The target was the ribonuclease P protein component from the Parcubacteria group.

Target sequence: MAIPTVNRLTRREDFEEVFKKGKTVSGSFLFLKRLIDGRKTKPRISVVVPLKTAKMASQRNKARRIVSEVINSLLDKIDSKLTAVIVVTKMPENNINKLLRDDCLSVIKKSNILK

Starting minibinder: DENYLTEEDMEQFFDFMFAIAEEGGVAQLKKVSKMSDEDKEKYLSEHKERKGLKASERSIRRISRLFDKYALGALKEYLGEEEWKKYEEKSKRQ

Structure prediction before any mutation:
Amino acid sequence: MAIPTVNRLTRREDFEEVFKKGKTVSGSFLFLKRLIDGRKTKPRISVVVPLKTAKMASQRNKARRIVSEVINSLLDKIDSKLTAVIVVTKMPENNINKLLRDDCLSVIKKSNILK
Amino acid sequence: DENYLTEEDMEQFFDFMFAIAEEGGVAQLKKVSKMSDEDKEKYLSEHKERKGLKASERSIRRISRLFDKYALGALKEYLGEEEWKKYEEKSKRQ
């Protein structure tokens, strides 16, 4: 299930500020770059899976789905002022669902973005 | 419209950065980032065909404006220090 549109980044400025000012927490397969914006009233999180991460579109779609499902399960607990981008950098060689989900949860916890 | 940027645009931005870095390393990325907006767009349009990348003209305009020092930092974070050095070494041949 995709992240609701209202909870995704859609503005150039927001992407640019995340890359300019955001702080990064890295896992084994992805990183989360984020900032807290006092002007925001709901969390905004986008998931990015470049071609270099996996050549097959089906694998990239799978990665987006796994990460998005973790985010969706936690939306009520994520800081409402969060603006973040998650970039998937590597696919696990096996056990993809479990390893990506666990890495995403670990990175989220380390990022200090939960209420 | 011009203020919007999608996850797909960001994915294609990384894809272009990788393609450019594969060709000419970090130095080529810096050269592209210093081009005028028109020259960046032309460069990316020509590059997409050679590298098999797909992007609309609108996406290329959006992406071209993202090339700056912050974008290079994002690429380094993606690659990690060891892989990044590989692209820095390629620049020395330029």

All structures and binding outcomes described here were computed, and none was measured.

Round 1 applied p.Glu11Tyr + p.Phe14Trp + p.Leu66Asn to the starting binder, and the result came out far behind in the prediction. Binder Glu11 had formed a salt bridge with target Arg64 and a hydrogen bond to the backbone of target Val49. Binder Phe14 had rested on target Val48, Pro50 and Val87, and binder Leu66 on target Glu16. The variant could not be placed reliably on the target, so no new contacts explained the loss. The starting design was retained.

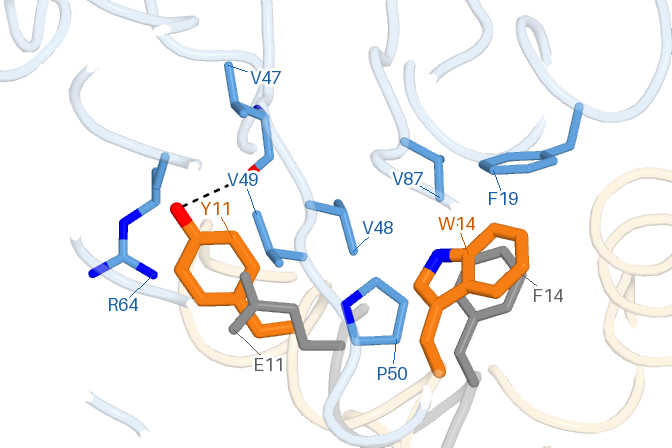
The changes p.Glu11Tyr + p.Phe14Trp, with old side chains gray, new ones orange, and target residues including Val48, Val49, Pro50 and Arg64 blue. Each close-up shows one of several predicted models, with close polar atoms joined by dashes; the text goes by what most predictions agree on, which may be fewer bonds.

Round 2, p.Leu5Ile + p.Ala71Tyr, was predicted to bind more tightly than the start. In the binder's opening loop, Ile5 preserved leucine's backbone hydrogen bond with target Thr10 and its packing against target Arg12 and Phe15. In binder helix 5, Tyr71 reached target Phe19, where alanine had made no lasting contact. Aromatic packing may have helped, although neither change was tested alone. This became the best design so far.

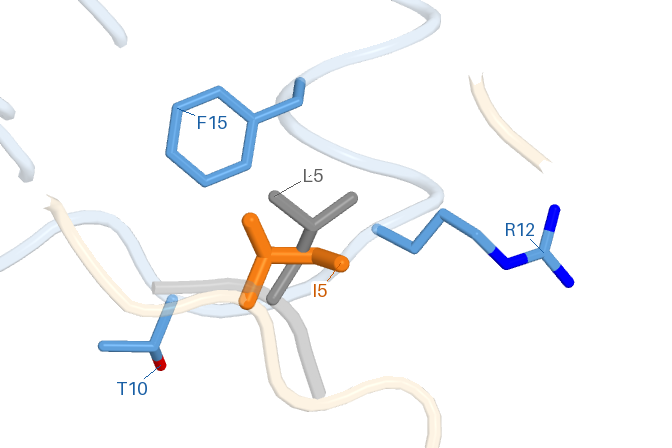
The change p.Leu5Ile beside target Thr10, Arg12 and Phe15.

Round 3 added p.Phe18Val + p.Ala19Ser and came out ahead in the prediction. In binder helix 1, Phe18 had touched target Pro50 and Lys52, while the smaller valine reached only Lys52. Binder position 19 had no steady partner before or after. Elsewhere, binder Tyr70 gained contact with target Glu16, but the contacts offered no clear explanation. Both changes were carried forward.

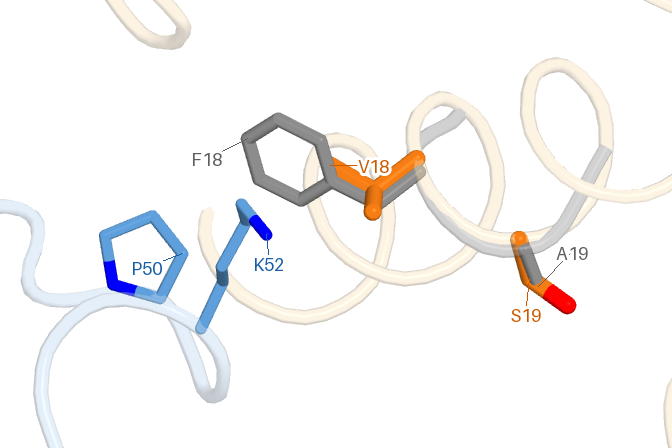
The changes p.Phe18Val + p.Ala19Ser with target Pro50 and Lys52.

Round 4, p.Arg65Asn + p.Glu77Ala + p.Tyr78Gln, was predicted to bind more weakly and was dropped. Tyr78, in binder helix 5, had lain against target Pro50, Lys52, Val87 and Thr89 and hydrogen-bonded to Thr53; glutamine kept only Thr89. Binder Ala77 still touched target Phe31 but lost glutamate's links to target Thr24 and Lys33, and binder Asn65 only grazed target Arg12. Losing the ring's broad packing was a plausible cause, though inseparable from the other losses.

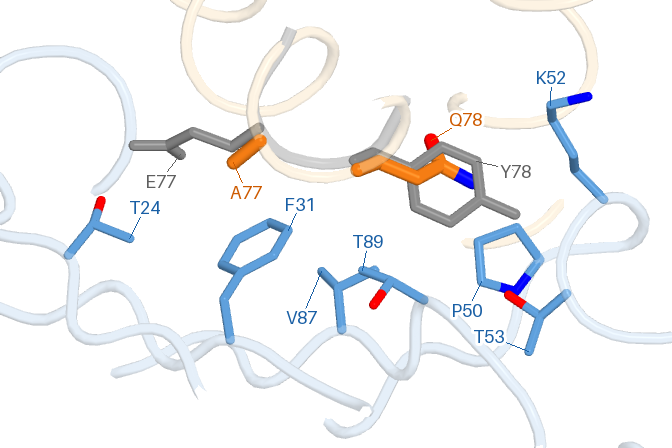
The changes p.Tyr78Gln + p.Glu77Ala with target Thr24, Phe31, Pro50, Val87 and Thr89.

In round 5, p.Arg65Trp + p.Tyr78Asn fell far behind the best design so far in the prediction. Trp65, in binder helix 4, lay against target Arg12 and Glu16, but binder Asn78 made only glancing contact with the target patch around Pro50 and Val87. As with glutamine, a small polar side chain seemed a poor cover for this largely nonpolar surface, though the tryptophan could have shared the blame. Neither change was kept.

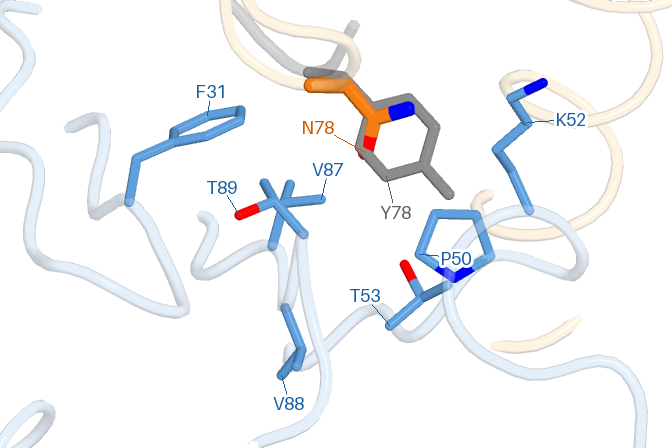
The change p.Tyr78Asn with target Phe31, Pro50, Thr53, Val87 and Thr89.

Round 6 tried p.Ile5Leu + p.Tyr78Ile, which came out level in the prediction and was not adopted. Binder Leu5 made the same contacts as isoleucine. Binder Ile78 gave up the hydrogen bonds to target Thr53 and the contact with Thr89, yet still covered target Pro50, Lys52 and Val87. Set beside the two amides, this suggested that hydrophobic packing mattered more here than tyrosine's hydroxyl.

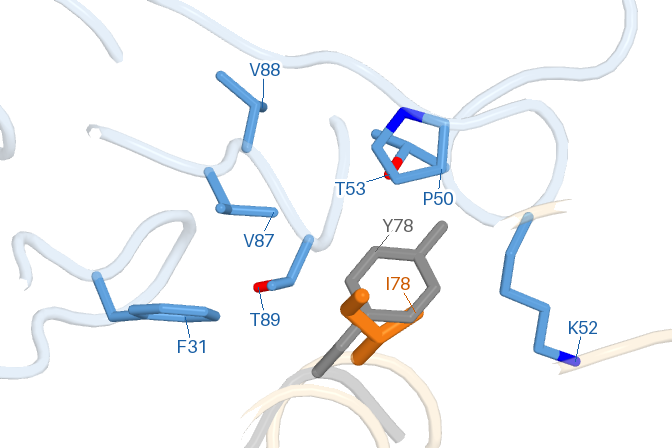
The change p.Tyr78Ile with target Pro50, Lys52, Thr53 and Val87.

Round 7, p.Ile5Leu + p.Glu11Asp + p.Asp15Gln, left predicted binding about the same. In binder helix 1, Asp11 lost contact with target Val48 but held both the Arg64 salt bridge and the Val49 backbone hydrogen bond, so a shorter acid apparently sufficed. Binder Gln15 stayed against target Leu51, while its hydrogen bond moved from that residue's backbone to that of target Lys52. The round 3 design stood.

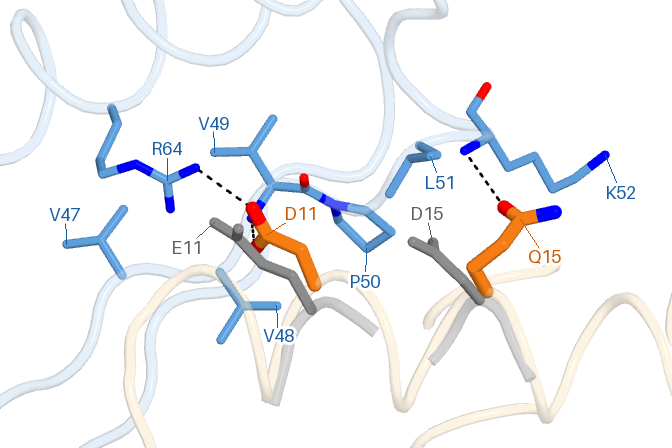
The changes p.Glu11Asp + p.Asp15Gln with target Val49, Leu51, Lys52 and Arg64.

Round 8 introduced p.Asn3Asp + p.Arg65Asp, and the prediction was essentially unchanged. Binder loop residue 3 kept its backbone pairing with target Arg12, and its other hydrogen bond to that arginine became a salt bridge. Binder Asp65 only brushed target Arg12, against which Arg65 had packed. The new charge pair either added little or was offset, and the changes were set aside.

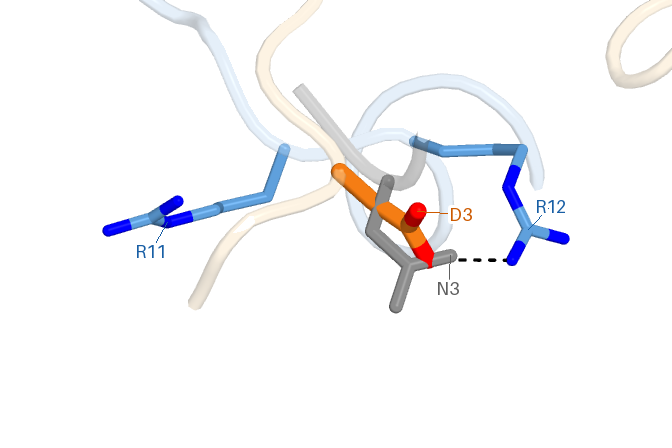
The change p.Asn3Asp beside target Arg11 and Arg12.

In round 9, p.His47Leu + p.Tyr71Asp was predicted to bind about as tightly as the best design so far and was not kept. Position 47, in binder helix 3, had no stable target contact in either form. Binder Asp71 lost tyrosine's packing against target Phe19 at no evident cost, which weakened the idea that this contact explained round 2.

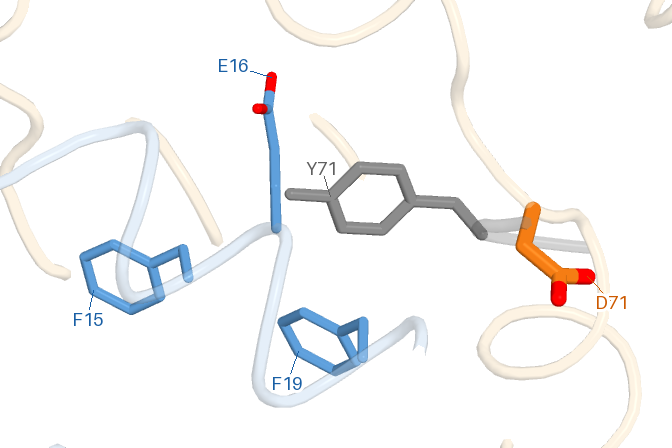
The change p.Tyr71Asp with target Phe15, Glu16 and Phe19.

Round 10, p.Phe14Asn + p.Tyr78Trp, was predicted to bind much more weakly and was discarded. Binder Asn14 kept target Pro50 but lost the contact phenylalanine had made with target Phe19. Binder Trp78 settled against target Phe19, Phe31, Val48 and Val87, leaving Pro50, Lys52, Thr53 and Thr89. A polar group in a hydrophobic patch, an oversized ring in a new position, or both could have caused the drop.

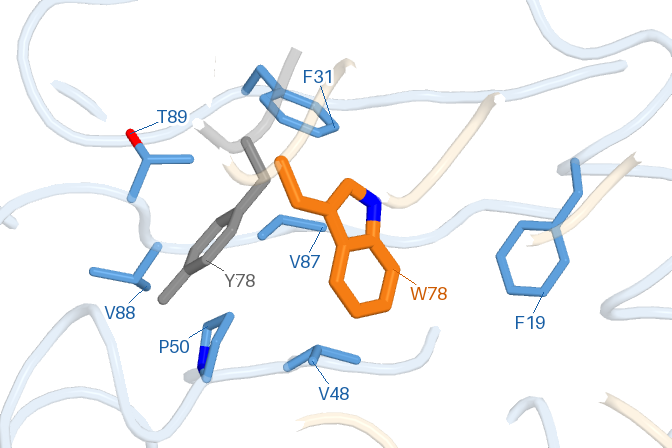
The change p.Tyr78Trp with target Phe19, Phe31, Val48, Pro50 and Val87.

Round 11 combined p.Asn3Tyr + p.Glu11Trp + p.Glu77Gln and came out behind in the prediction. Binder Tyr3 retained only the backbone bond to target Arg12. Binder Trp11 leaned on target Arg64 but replaced neither the salt bridge nor the Val49 hydrogen bond. Binder Gln77 kept target Thr24 and Phe31 while losing the Lys33 salt bridge. Removing two acids that faced basic residues was a likely cause, and nothing was carried forward.

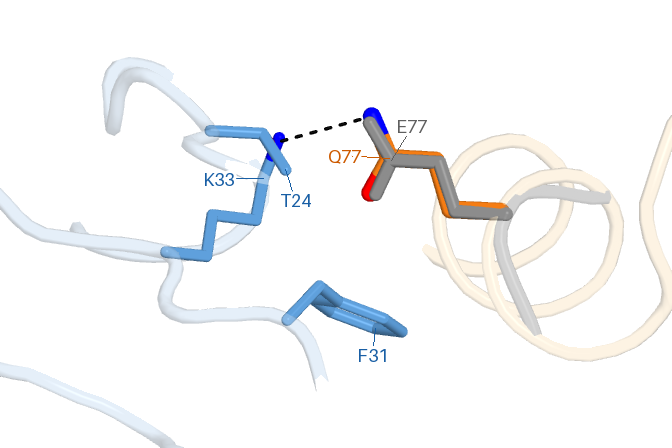
The change p.Glu77Gln with target Thr24, Phe31 and Lys33.

In round 12, p.Ile5Leu + p.Tyr71Gly finished about even in the prediction. Binder Leu5 again matched isoleucine's contacts. Binder Gly71 scarcely reached target Phe19, which also lost binder Phe14 but picked up binder Phe13. The ring at binder position 71 again looked dispensable, and the round 3 design remained.

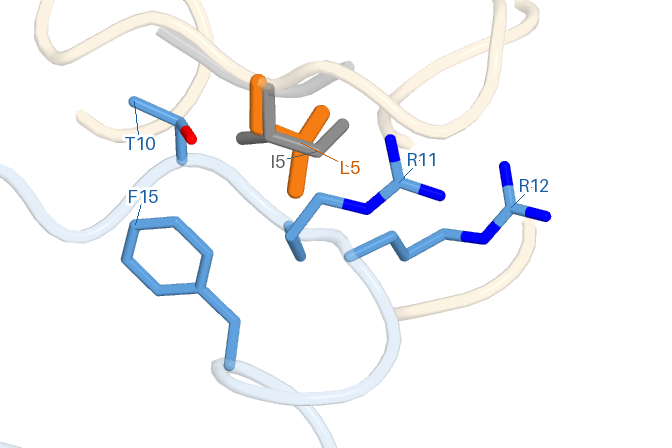
The change p.Ile5Leu beside target Thr10, Arg11, Arg12 and Phe15.

Round 13, p.Leu66Gln + p.Tyr71Phe, made no appreciable difference to predicted binding and was not adopted. In the binder loop after helix 4, Gln66 rested against target Arg12 as leucine had, and binder Phe71 preserved the contact with target Phe19. Both replacements kept their partners, which fitted the level result.

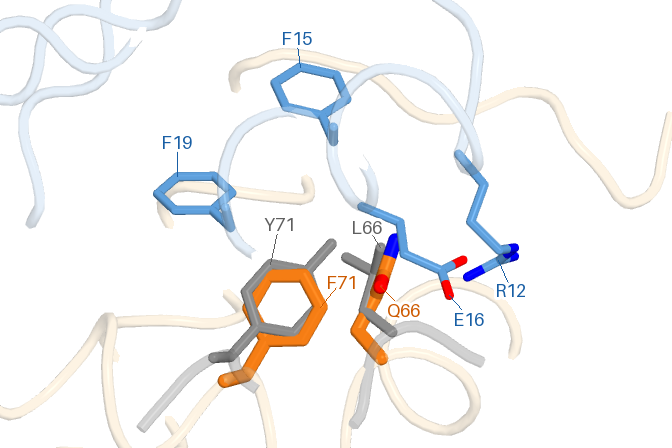
The changes p.Tyr71Phe + p.Leu66Gln with target Arg12, Phe15, Glu16 and Phe19.

Round 14 tested p.Glu2Phe + p.Tyr70Leu, which roughly tied with the best design so far in the prediction. Near the binder's amino terminus, Phe2 made a backbone hydrogen bond to target Arg12, which glutamate had hardly touched. In binder helix 5, Leu70 lost tyrosine's contacts with target Glu16 and Lys20. Those contacts may have been minor, or balanced by the new bond. Neither change was retained.

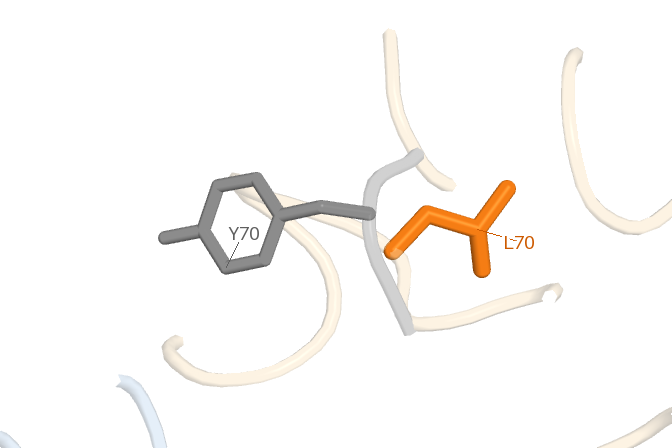
The change p.Tyr70Leu, with the old binder laid onto the new pose and no target residue near enough to draw.

Round 15, p.Ile5Pro + p.Glu7Lys, came out far behind in the prediction and was dropped. Binder Pro5 still touched target Arg12 and Phe15, but its backbone bond with target Thr10 disappeared, as did binder Asn3's bonds to target Arg12. Proline has no amide hydrogen and may have disrupted the loop's pairing. In helix 1, binder Glu7 had contacted target Ser46 and Val47, whereas lysine brought a positive charge close to target Arg64. Repulsion could have added to the loss.

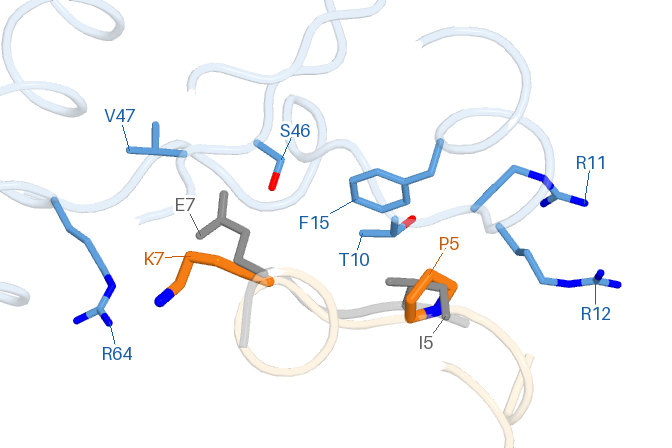
The changes p.Ile5Pro + p.Glu7Lys with target Thr10, Arg12, Phe15, Val47 and Arg64.

In round 16, p.Tyr4Arg + p.Phe14Ile was predicted to bind about equally well and was not kept. Binder Arg4 only skimmed target Thr10, where tyrosine had packed. Binder Ile14 held target Pro50 and lost Phe19, just as asparagine had in round 10. That lost contact alone was therefore unlikely to explain the earlier drop, and an aliphatic side chain appeared adequate.

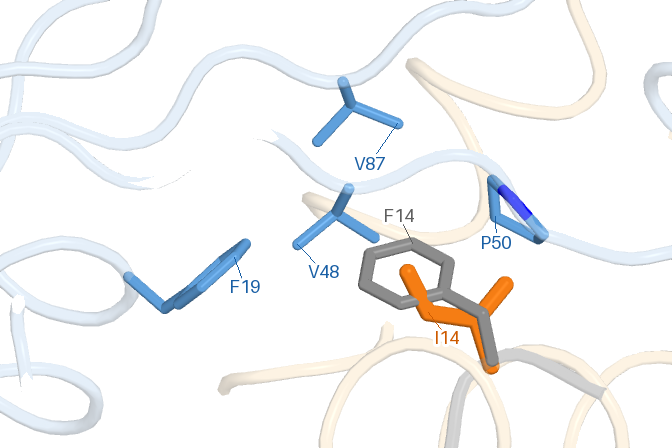
The change p.Phe14Ile with target Phe19, Val48, Pro50 and Val87.

Round 17, p.Ile5Leu + p.Asp15Asn + p.Asp68Phe, was predicted to bind more tightly, and all three changes were carried forward. Binder Leu5 kept target Thr10 and Phe15 but no longer touched Arg12. Binder Asn15 engaged target Leu51 as aspartate had, and position 68 in binder helix 5 had no steady partner either way. Binder Glu7 gained bonds to target Arg8 and Ser46, but these had also appeared in level rounds, so the contacts left the gain unexplained.

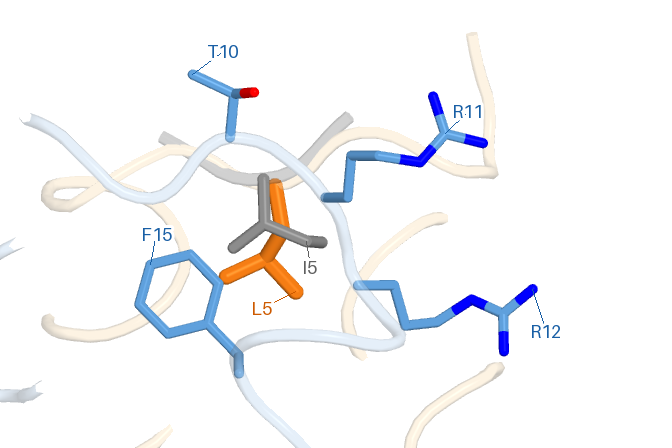
The change p.Ile5Leu with target Thr10, Arg11, Arg12 and Phe15.

Round 18 applied p.Glu7Ser + p.Arg65Ser to that design and came out level in the prediction. Binder Ser7 lost the salt bridge to target Arg8 and the hydrogen bond to target Ser46, while binder Ser65 exchanged packing against target Arg12 for a hydrogen bond. The acid at binder position 7 thus seemed optional, at least in this pairing. The changes were not kept.

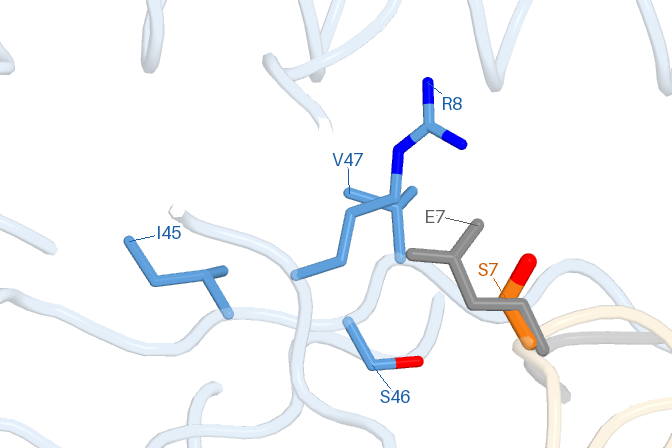
The change p.Glu7Ser with target Arg8, Ile45, Ser46 and Val47.

The best design overall came from round 17 and was predicted to bind much more tightly than the start, with a confidently modelled interface. It carried p.Asp15Asn + p.Phe18Val + p.Ala19Ser + p.Asp68Phe + p.Ala71Tyr, position 5 having returned to leucine.

Final sequence: DENYLTEEDMEQFFNFMVSIAEEGGVAQLKKVSKMSDEDKEKYLSEHKERKGLKASERSIRRISRLFFKYYLGALKEYLGEEEWKKYEEKSKRQ

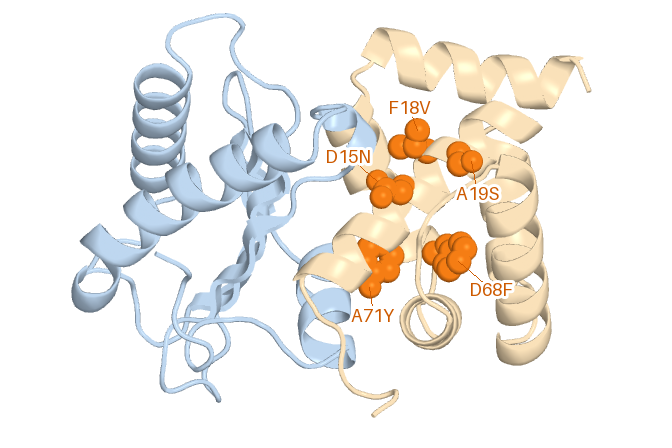
The whole final complex, with the target pale blue, the binder pale orange and side chains that differ from the start as orange spheres.

Taken together, the predictions favored preserving three parts of the binder, an inference drawn from changes that always came in groups. The opening loop paired its backbone with target Arg12 and Thr10 through positions 3 and 5, with leucine or isoleucine at 5 covering target Phe15. Helix 1 did best with an acid at 11, facing target Arg64 and the Val49 backbone, and phenylalanine or isoleucine at 14, against target Pro50. Aspartate, asparagine or glutamine served at binder position 15 beside target Leu51, and binder Met10, never varied, covered target Phe15, Phe19 and Val48. Helix 5 did best with tyrosine or isoleucine at 78, over target Pro50, Lys52 and Val87, and possibly glutamate at 77.

Binder positions 65, 70 and 71 were more forgiving, and Val18, Ser19 and Phe68 accompanied predicted gains without a clear structural reason. The predictions favored avoiding the binder substitutions that disturbed the main contacts in losing combinations: proline at 5, lysine at 7, an aromatic ring at 11, asparagine or tryptophan at 14, and an amide or tryptophan at 78.